Target, a putative sensory transduction regulator from Actinomycetes: MSAEAAARAAVERCLAEAGVDFESPSPGSYLVRLPGRRKLATWTWLVVGAHSVKVEAFFCRRPDENHAAFYRWLLEKNARMYGVRFALDPIGDVYLTGHIAHAAVGDDEVDRVLGAVLEYSDDYFNPALELGFGTAIRKEWAWRTSRGESTRNLEAFRHLAEPAE

Starting nanobody, numbered sequentially along the chain: EVQLVESGGGLVQAGGSLRLSCAASGFTISSGNLYWYRQAPGKEREWVAAIDFNGFTIYADSVKGRFTISRDNSKNTVYLQMNSLKPEDTAVYYCNVELYGRAGYYENYWGQGTQVTVSS

Structure prediction before any mutation:
């Protein structure tokens, strides 16, 4: 069995054992739904290549503002993260990305990396949004309030709705 | 006003088919991820199927091969085609729209549900 074929089998076994919901749209590619508390789901690709399994999960859109502080914050978080790190795509959207060496795939590493993706994606989401989208959040809170609409999904950002004085 | 309205539920014999629809108004679904959930009496709400903004789909194991989620952005509607229905599929079915707005922040909308009853 080739190292690539063995890695595919190990990924499939790990996904089945973890009880995560996934699909394989083509051989060696796996799209995994990781349910969260702040984000309803983090959609994560696992792609088995010749030498490694690539991990890639969308985190958030390119920030509107506060770019220097936002990117510094991402870099500071990267220094302490396991298995994946924040990166930008060509249009500036933020992803968690990483690679798992084929030699490591068979030792529960897929599950450990998926756990890290979920933890970082879910735990860092609200702080990242506050940092890069604070103005838009304040405007949306005001808009919903003025229309009598629920602000329930914005509750984590209530301190941004209050007047600065 | 923002609304999600499910339709297409009803009573059907085991082995039969139903097509659920969920029409959105007051917002556009094209950039959103779309979900179907269900809740049987006395049980917790469970996820059934998902389709992302690119059209990739994921299904719960209990419905794989029998259910198909789809979206029609031009009609602002998500669908659930349910084939080979079983009595254990009996539940209230809810659609959910997960949006990332132009600012990247997260919004989540739920419909009121449509009853599906599968008789043995």
């Amino acid at each position: 069995m080739s190292a690539e074929a063995a890695a595919r089998a190990a990924v499939e076994r790990c996904l089945a054992e973890a009880g995560v919901d996934f699909e394989s749209p083509s051989p060696g590619s796996y799209l995994v739904r990781l349910p969260g508390r702040r984000k309803l789901a983090t959609w994560t690709w696992l792609v088995v290549g010749a030498h490694s399994v690539k991990v890639e999960a969308f985190f958030c859109r390119r920030p509107d503002e506060n770019h220097a502080a936002f990117y510094r914050w991402l870099l500071e978080k990267n220094a302490r993260m396991y298995g994946v790190r924040f990166a930008l795509d060509p249009i500036g959207d933020v992803y968690l990305t990483g690679h798992i060496a084929h030699a490591a795939v068979g030792d529960d590493e897929v599950d450990r990396v998926l756990g890290a993706v979920l933890e970082y994606s879910d735990d860092y989401f609200n702080p990242a949004l506050e940092l890069g989208f604070g103005t838009a959040i304040r405007k949306e809170w005001a808009w919903r309030t003025s229309r009598g609409e629920s602000t329930r999904n914005l509750e984590a950002f209530r301190h941004l709705a209050e007047p600065a004085e | 006003e923002v609304q999600l309205v499910e339709s297409g539920g009803g009573l059907v014999q085991a082995g039969g088919s139903l097509r659920l629809s969920c029409a959105a108004s007051g917002f556009t679904i094209s950039s959103g991820n779309l979900y179907w959930y269900r809740q049987a009496p006395g049980k917790e709400r469970e996820w059934v199927a998902a389709i992302d903004f690119n059209g990739f789909t994921i299904y719960a194991d209990s419905v794989k091969g029998r259910f198909t989620i789809s979206r029609d952005n031009s009609k602002n509607t998500v669908y659930l085609q349910m084939n080979s229905l079983k009595p254990e599929d009996t539940a209230v079915y809810y659609c959910n729209v997960e949006l990332y707005g132009r600012a990247g922040y997260y919004e989540n909308y739920w419909g009121q549900g449509t009853q599906v009853t599968v008789s043995s």

All structures and binding outcomes here are computed predictions, with no measured affinities behind them.

## Mutant 1

The binder receives p.Leu34Met, p.Gly101Gln and p.Tyr105Leu. Only CDR3 Tyr105 has steady contacts beforehand, hydrogen-bonding to target Glu140 and lying against Leu154. The mutant is predicted to bind far better and becomes the parent. Leu105 meets target Ile137 and Glu140, Gln101 grazes target Arg61, and Met34 makes no lasting contact. Leucine may suit this partly nonpolar helical surface, though no edit is isolated.

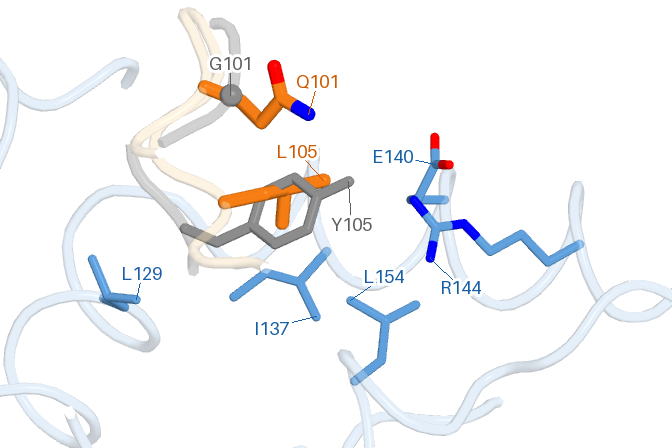
The edits p.Tyr105Leu and p.Gly101Gln near target Ile137, Glu140 and Leu154, with old side chains gray, new ones orange and target residues blue. Each close-up shows one of several predicted models, with close polar atoms joined by dashes; a bond that most other predictions lack is treated as absent in the text.

## Mutant 2

The edits are p.Tyr100Gln and p.Gln101Ser. Binder Tyr100 rests against target Lys39, Phe58 and Phe125, while Gln101 grazes Arg61. Predicted binding is worse, and the parent stays. Both new residues make only glancing contacts, suggesting that glutamine cannot replace the aromatic packing.

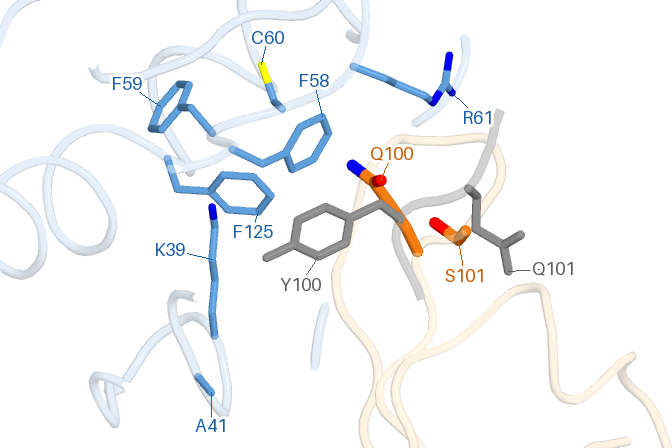
The edits p.Tyr100Gln and p.Gln101Ser near target Lys39, Phe58, Arg61 and Phe125.

## Mutant 3

CDR1 receives p.Ser31Thr and p.Tyr35Glu. Ser31 skims target Arg61, while Tyr35 contacts target Leu40 and hydrogen-bonds to Trp43. This mutant is superior by the score, and both edits carry forward. Thr31 has no steady partner, but Glu35 forms a salt bridge with target Arg33, a plausible source of the gain.

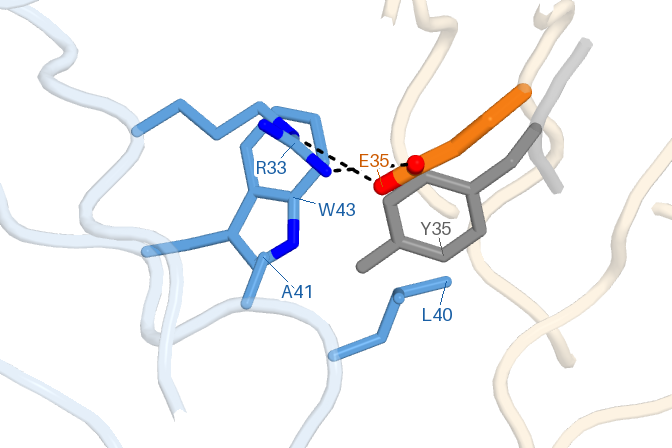
The edit p.Tyr35Glu near target Arg33, Leu40 and Trp43.

## Mutant 4

Here p.Phe56Tyr accompanies p.Gly104Glu. CDR2 Phe56 lies against target Pro25 and Trp45, and CDR3 Gly104 brushes target Phe125, Leu129 and Phe133. The pair is predicted to bind far worse and is dropped. Tyr56 contacts target Leu31 and Trp45, whereas Glu104 finds no stable partner. A carboxylate probably fits poorly beside that nonpolar patch.

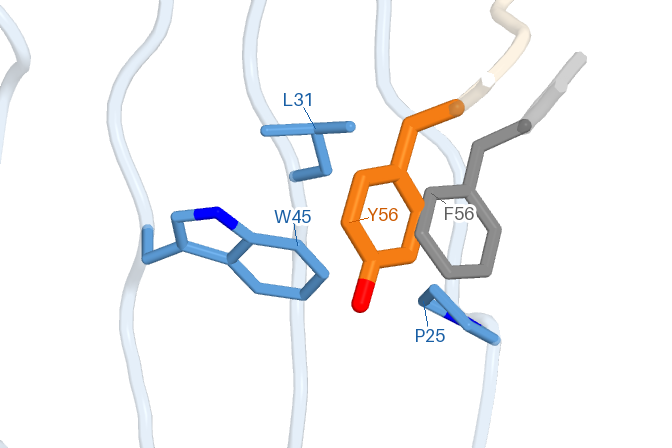
The edit p.Phe56Tyr near target Pro25, Leu31 and Trp45.

## Mutant 5

This mutant combines p.Ile58Gly and p.Tyr100Phe. CDR2 Ile58 covers target Asp21, Phe22, Glu23 and Trp43, and Tyr100 hydrogen-bonds to target Lys39. By the score it is far inferior, leaving the parent unchanged. No reliable binding arrangement emerges, so blaming the missing aliphatic side chain or hydroxyl is conjecture.

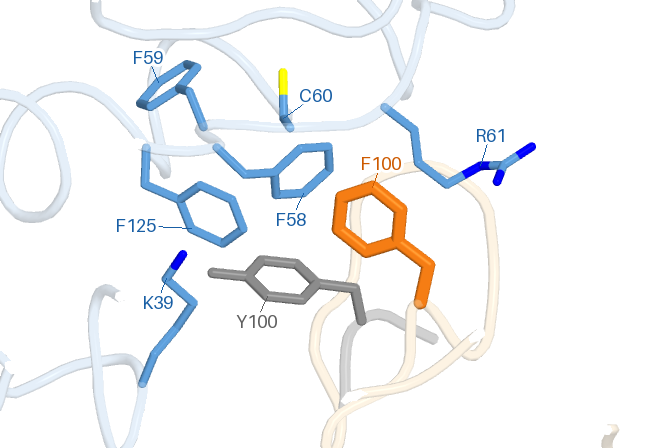
The edit p.Tyr100Phe near target Lys39, Phe58 and Phe125.

## Mutant 6

The single edit p.Asn108Ser changes a CDR3 residue whose backbone hydrogen-bonds to target Arg152. Predicted binding is far worse, so asparagine stays. Ser108 only skims target Leu40 and Asn153, and binder Tyr100 loses its bonds to target Lys39 and Arg61. Asparagine may help hold the loop in position.

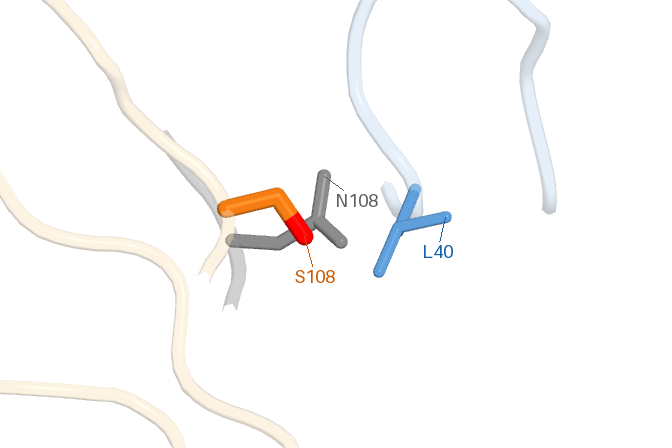
The edit p.Asn108Ser near target Leu40.

## Mutant 7

The reversion p.Glu35Tyr joins p.Tyr100Gln and p.Gln101Ser. In the parent, Glu35 pairs with target Arg33, Tyr100 engages target Lys39, Phe58, Arg61 and Phe125, and Gln101 grazes Arg61. The result is far inferior by the score and is discarded. Tyr35 regains target Leu40 and Trp43, but Gln100 and Ser101 touch little. Losing the salt bridge probably compounds the loss of the ring at 100.

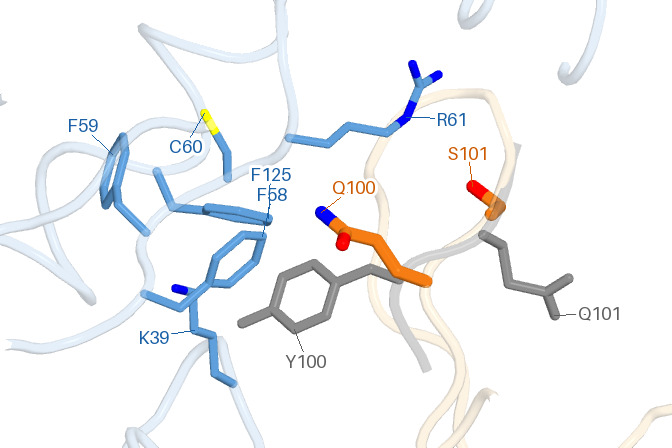
The edits p.Tyr100Gln and p.Gln101Ser near target Lys39, Phe58 and Arg61.

## Mutant 8

Three starting residues return through p.Glu35Tyr, p.Gln101Gly and p.Leu105Tyr. Beforehand, Glu35 pairs with target Arg33, Gln101 skims target Arg61, and Leu105 rests on target Leu154 and Phe157. The mutant is predicted to bind far worse, and the parent stands. The complex cannot be modelled reliably, so contacts cannot identify the cause.

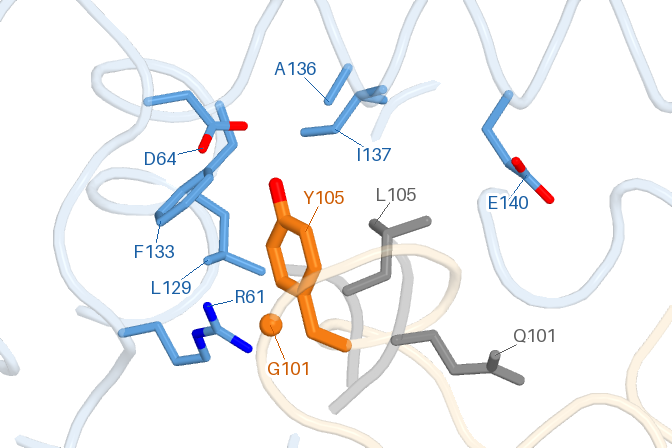
The edits p.Leu105Tyr and p.Gln101Gly near target Arg61, Ile137 and Glu140.

## Mutant 9

The edits are p.Ile58Trp and p.Gly104Val. Binder Ile58 spans target residues 21–23 and Trp43, while Gly104 brushes target Phe125, Leu129 and Phe133. Far inferior by the score, the mutant is set aside. It has no dependable placement on the target, perhaps because one or both sites lack room for added bulk.

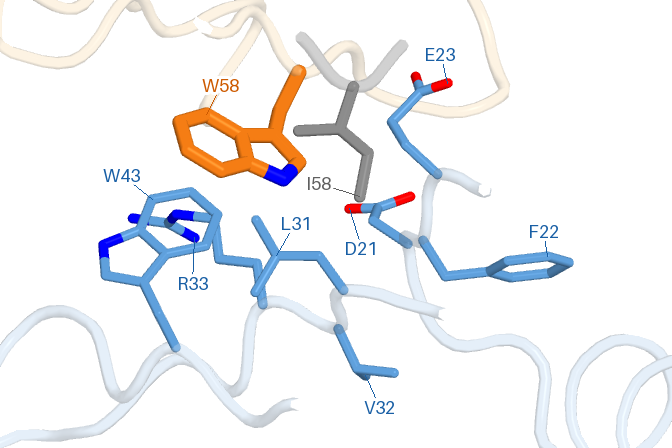
The edit p.Ile58Trp near target Asp21, Phe22, Glu23 and Trp43.

## Mutant 10

In CDR2, p.Asp52Ile replaces an aspartate lying against target Trp43. The mutant is predicted to bind better and becomes the parent. Ile52 keeps that contact and adds target Leu31. A branched hydrocarbon likely suits this nonpolar strand surface better than a carboxylate, which is costly to remove from water.

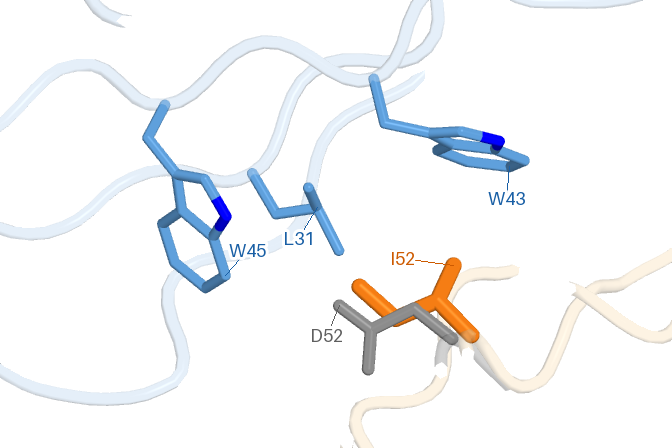
The edit p.Asp52Ile near target Leu31, Trp43 and Trp45.

## Mutant 11

CDR3 receives p.Asn96Ser, p.Tyr100Phe and p.Glu107Asp. Asn96 grazes target Leu40, Tyr100 hydrogen-bonds to target Lys39, and Glu107 forms a salt bridge with target Arg144. Predicted binding is far worse, and none is kept. Ser96 still grazes Leu40, but Phe100 loses target Lys39 and Phe125, and Asp107 loses the bridge. The missing hydroxyl and shorter acid may both contribute.

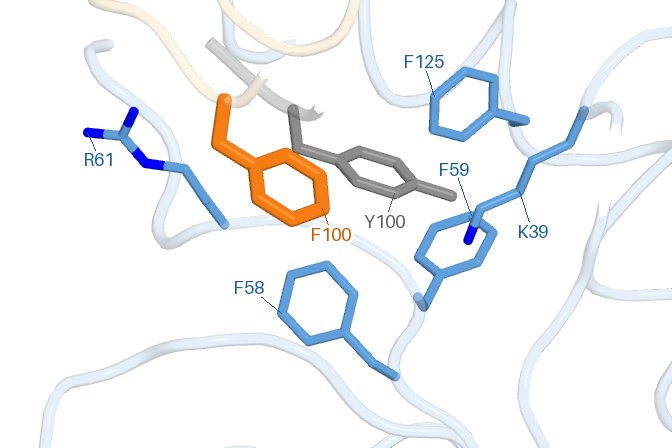
The edit p.Tyr100Phe near target Lys39, Phe58, Arg61 and Phe125.

## Mutant 12

The edit p.Tyr106Arg replaces a CDR3 tyrosine that contacts target Lys39 and Phe125 and hydrogen-bonds to the Leu40 backbone. It is inferior by the score, so tyrosine stays. Arg106 retains the packing but loses the bond and brings a positive charge near target Lys39; either could explain the decline.

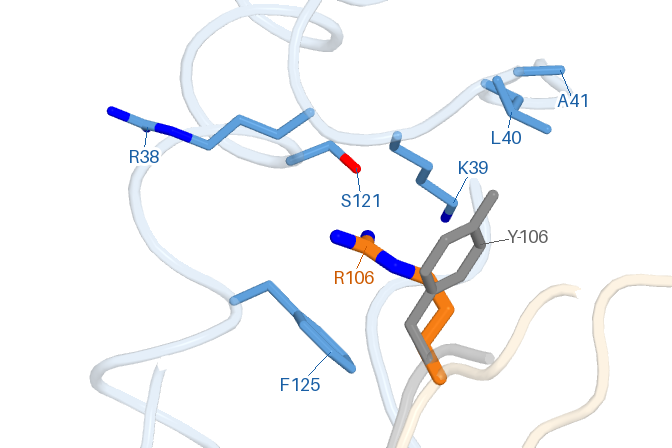
The edit p.Tyr106Arg near target Lys39, Leu40 and Phe125.

## Mutant 13

On its own, p.Gln101Gly reverts a binder residue whose backbone now hydrogen-bonds to target Arg61. Predicted binding is better, and the edit is kept. Gly101 only skims Arg61, while binder Tyr100 regains its backbone bond there, possibly helped by glycine's flexibility. This suggests that the gain in mutant 1 comes from its other edits.

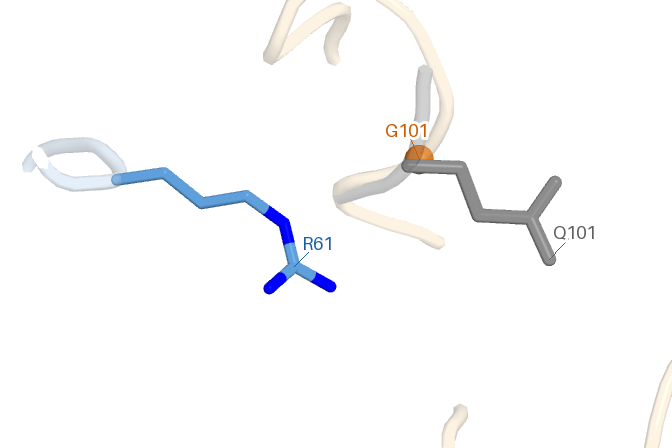
The edit p.Gln101Gly near target Arg61.

## Mutant 14

The edits are p.Ala103Gly, p.Leu105Arg and p.Tyr106Pro. Binder Ala103 contacts target Ala136 and Ile137; Leu105 sits among target Leu129, Ile137, Leu154 and Phe157; and Tyr106 engages target Lys39, Leu40 and Phe125. The mutant is predicted to bind far worse and is dropped. Arg105 lies against target Ala136 and Ile137, Gly103 and Pro106 touch little, and binder Glu98 loses its bonds to target Ala41 and Trp43. Lost nonpolar packing and an altered loop shape are plausible causes.

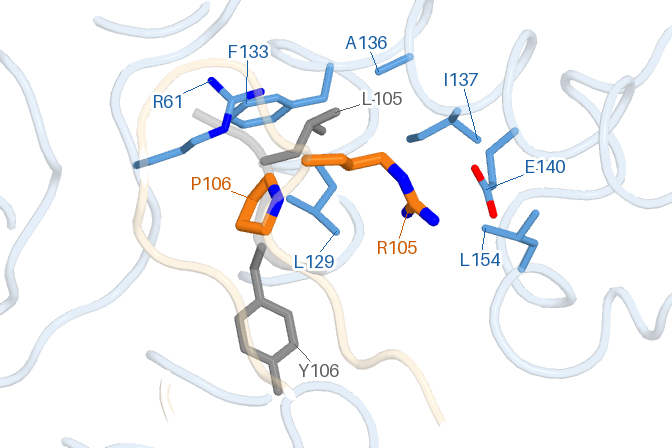
The edits p.Leu105Arg and p.Tyr106Pro near target Leu129, Ala136 and Ile137, with the old binder overlaid on the new pose.

## Mutant 15

This mutant carries p.Ile58Tyr, p.Arg102Tyr and p.Gly104Val. Binder Ile58 covers target residues 21–23 and Trp43, Arg102 leans on target Glu140, and Gly104 brushes target Arg61, Phe125, Leu129 and Phe133. It is far inferior by the score and is not retained. Crowding is possible, but there is no trustworthy complex to show it.

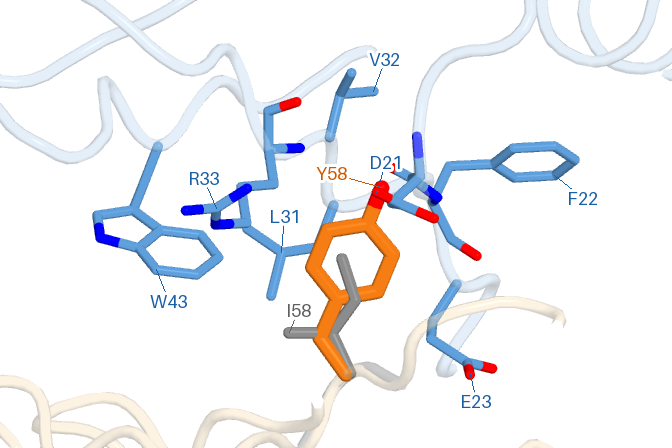
The edit p.Ile58Tyr near target Asp21, Glu23 and Trp43, with the mutant overlaid on the parent's pose.

## What the predictions favor

Mutant 13 is the best overall and is predicted to bind far better than the start. It carries p.Ser31Thr, p.Leu34Met, p.Tyr35Glu, p.Asp52Ile and p.Tyr105Leu.

Final sequence: EVQLVESGGGLVQAGGSLRLSCAASGFTISTGNMEWYRQAPGKEREWVAAIIFNGFTIYADSVKGRFTISRDNSKNTVYLQMNSLKPEDTAVYYCNVELYGRAGLYENYWGQGTQVTVSS

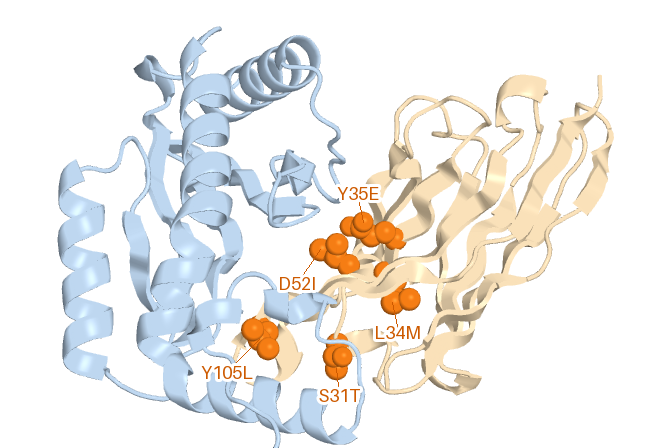
The final complex, with the target pale blue, the binder pale orange and side chains differing from the start as orange spheres.

Around target Leu31, Trp43, Trp45 and the adjacent loop, the predictions favor nonpolar binder residues: Ile52, Phe56 and Ile58. In CDR3 they favor tyrosines at 100 and 106, which combine packing and hydrogen bonds around target Lys39, Leu40 and Phe125, and leucine at 105 against the nonpolar helical patch. Binder Glu98, Glu107 and Asn108 supply polar links to target Trp43, Arg144 and Arg152, respectively, and glycine suits 101. Glu35 is favored together with Thr31, although its salt bridge is not steady in the final model.

The predictions disfavor arginine at binder position 106 and serine at 108. Resizing Ile58, enlarging Gly104, replacing Tyr100 or Leu105, and shortening Glu107 also appear best avoided, though that evidence comes only from combined edits.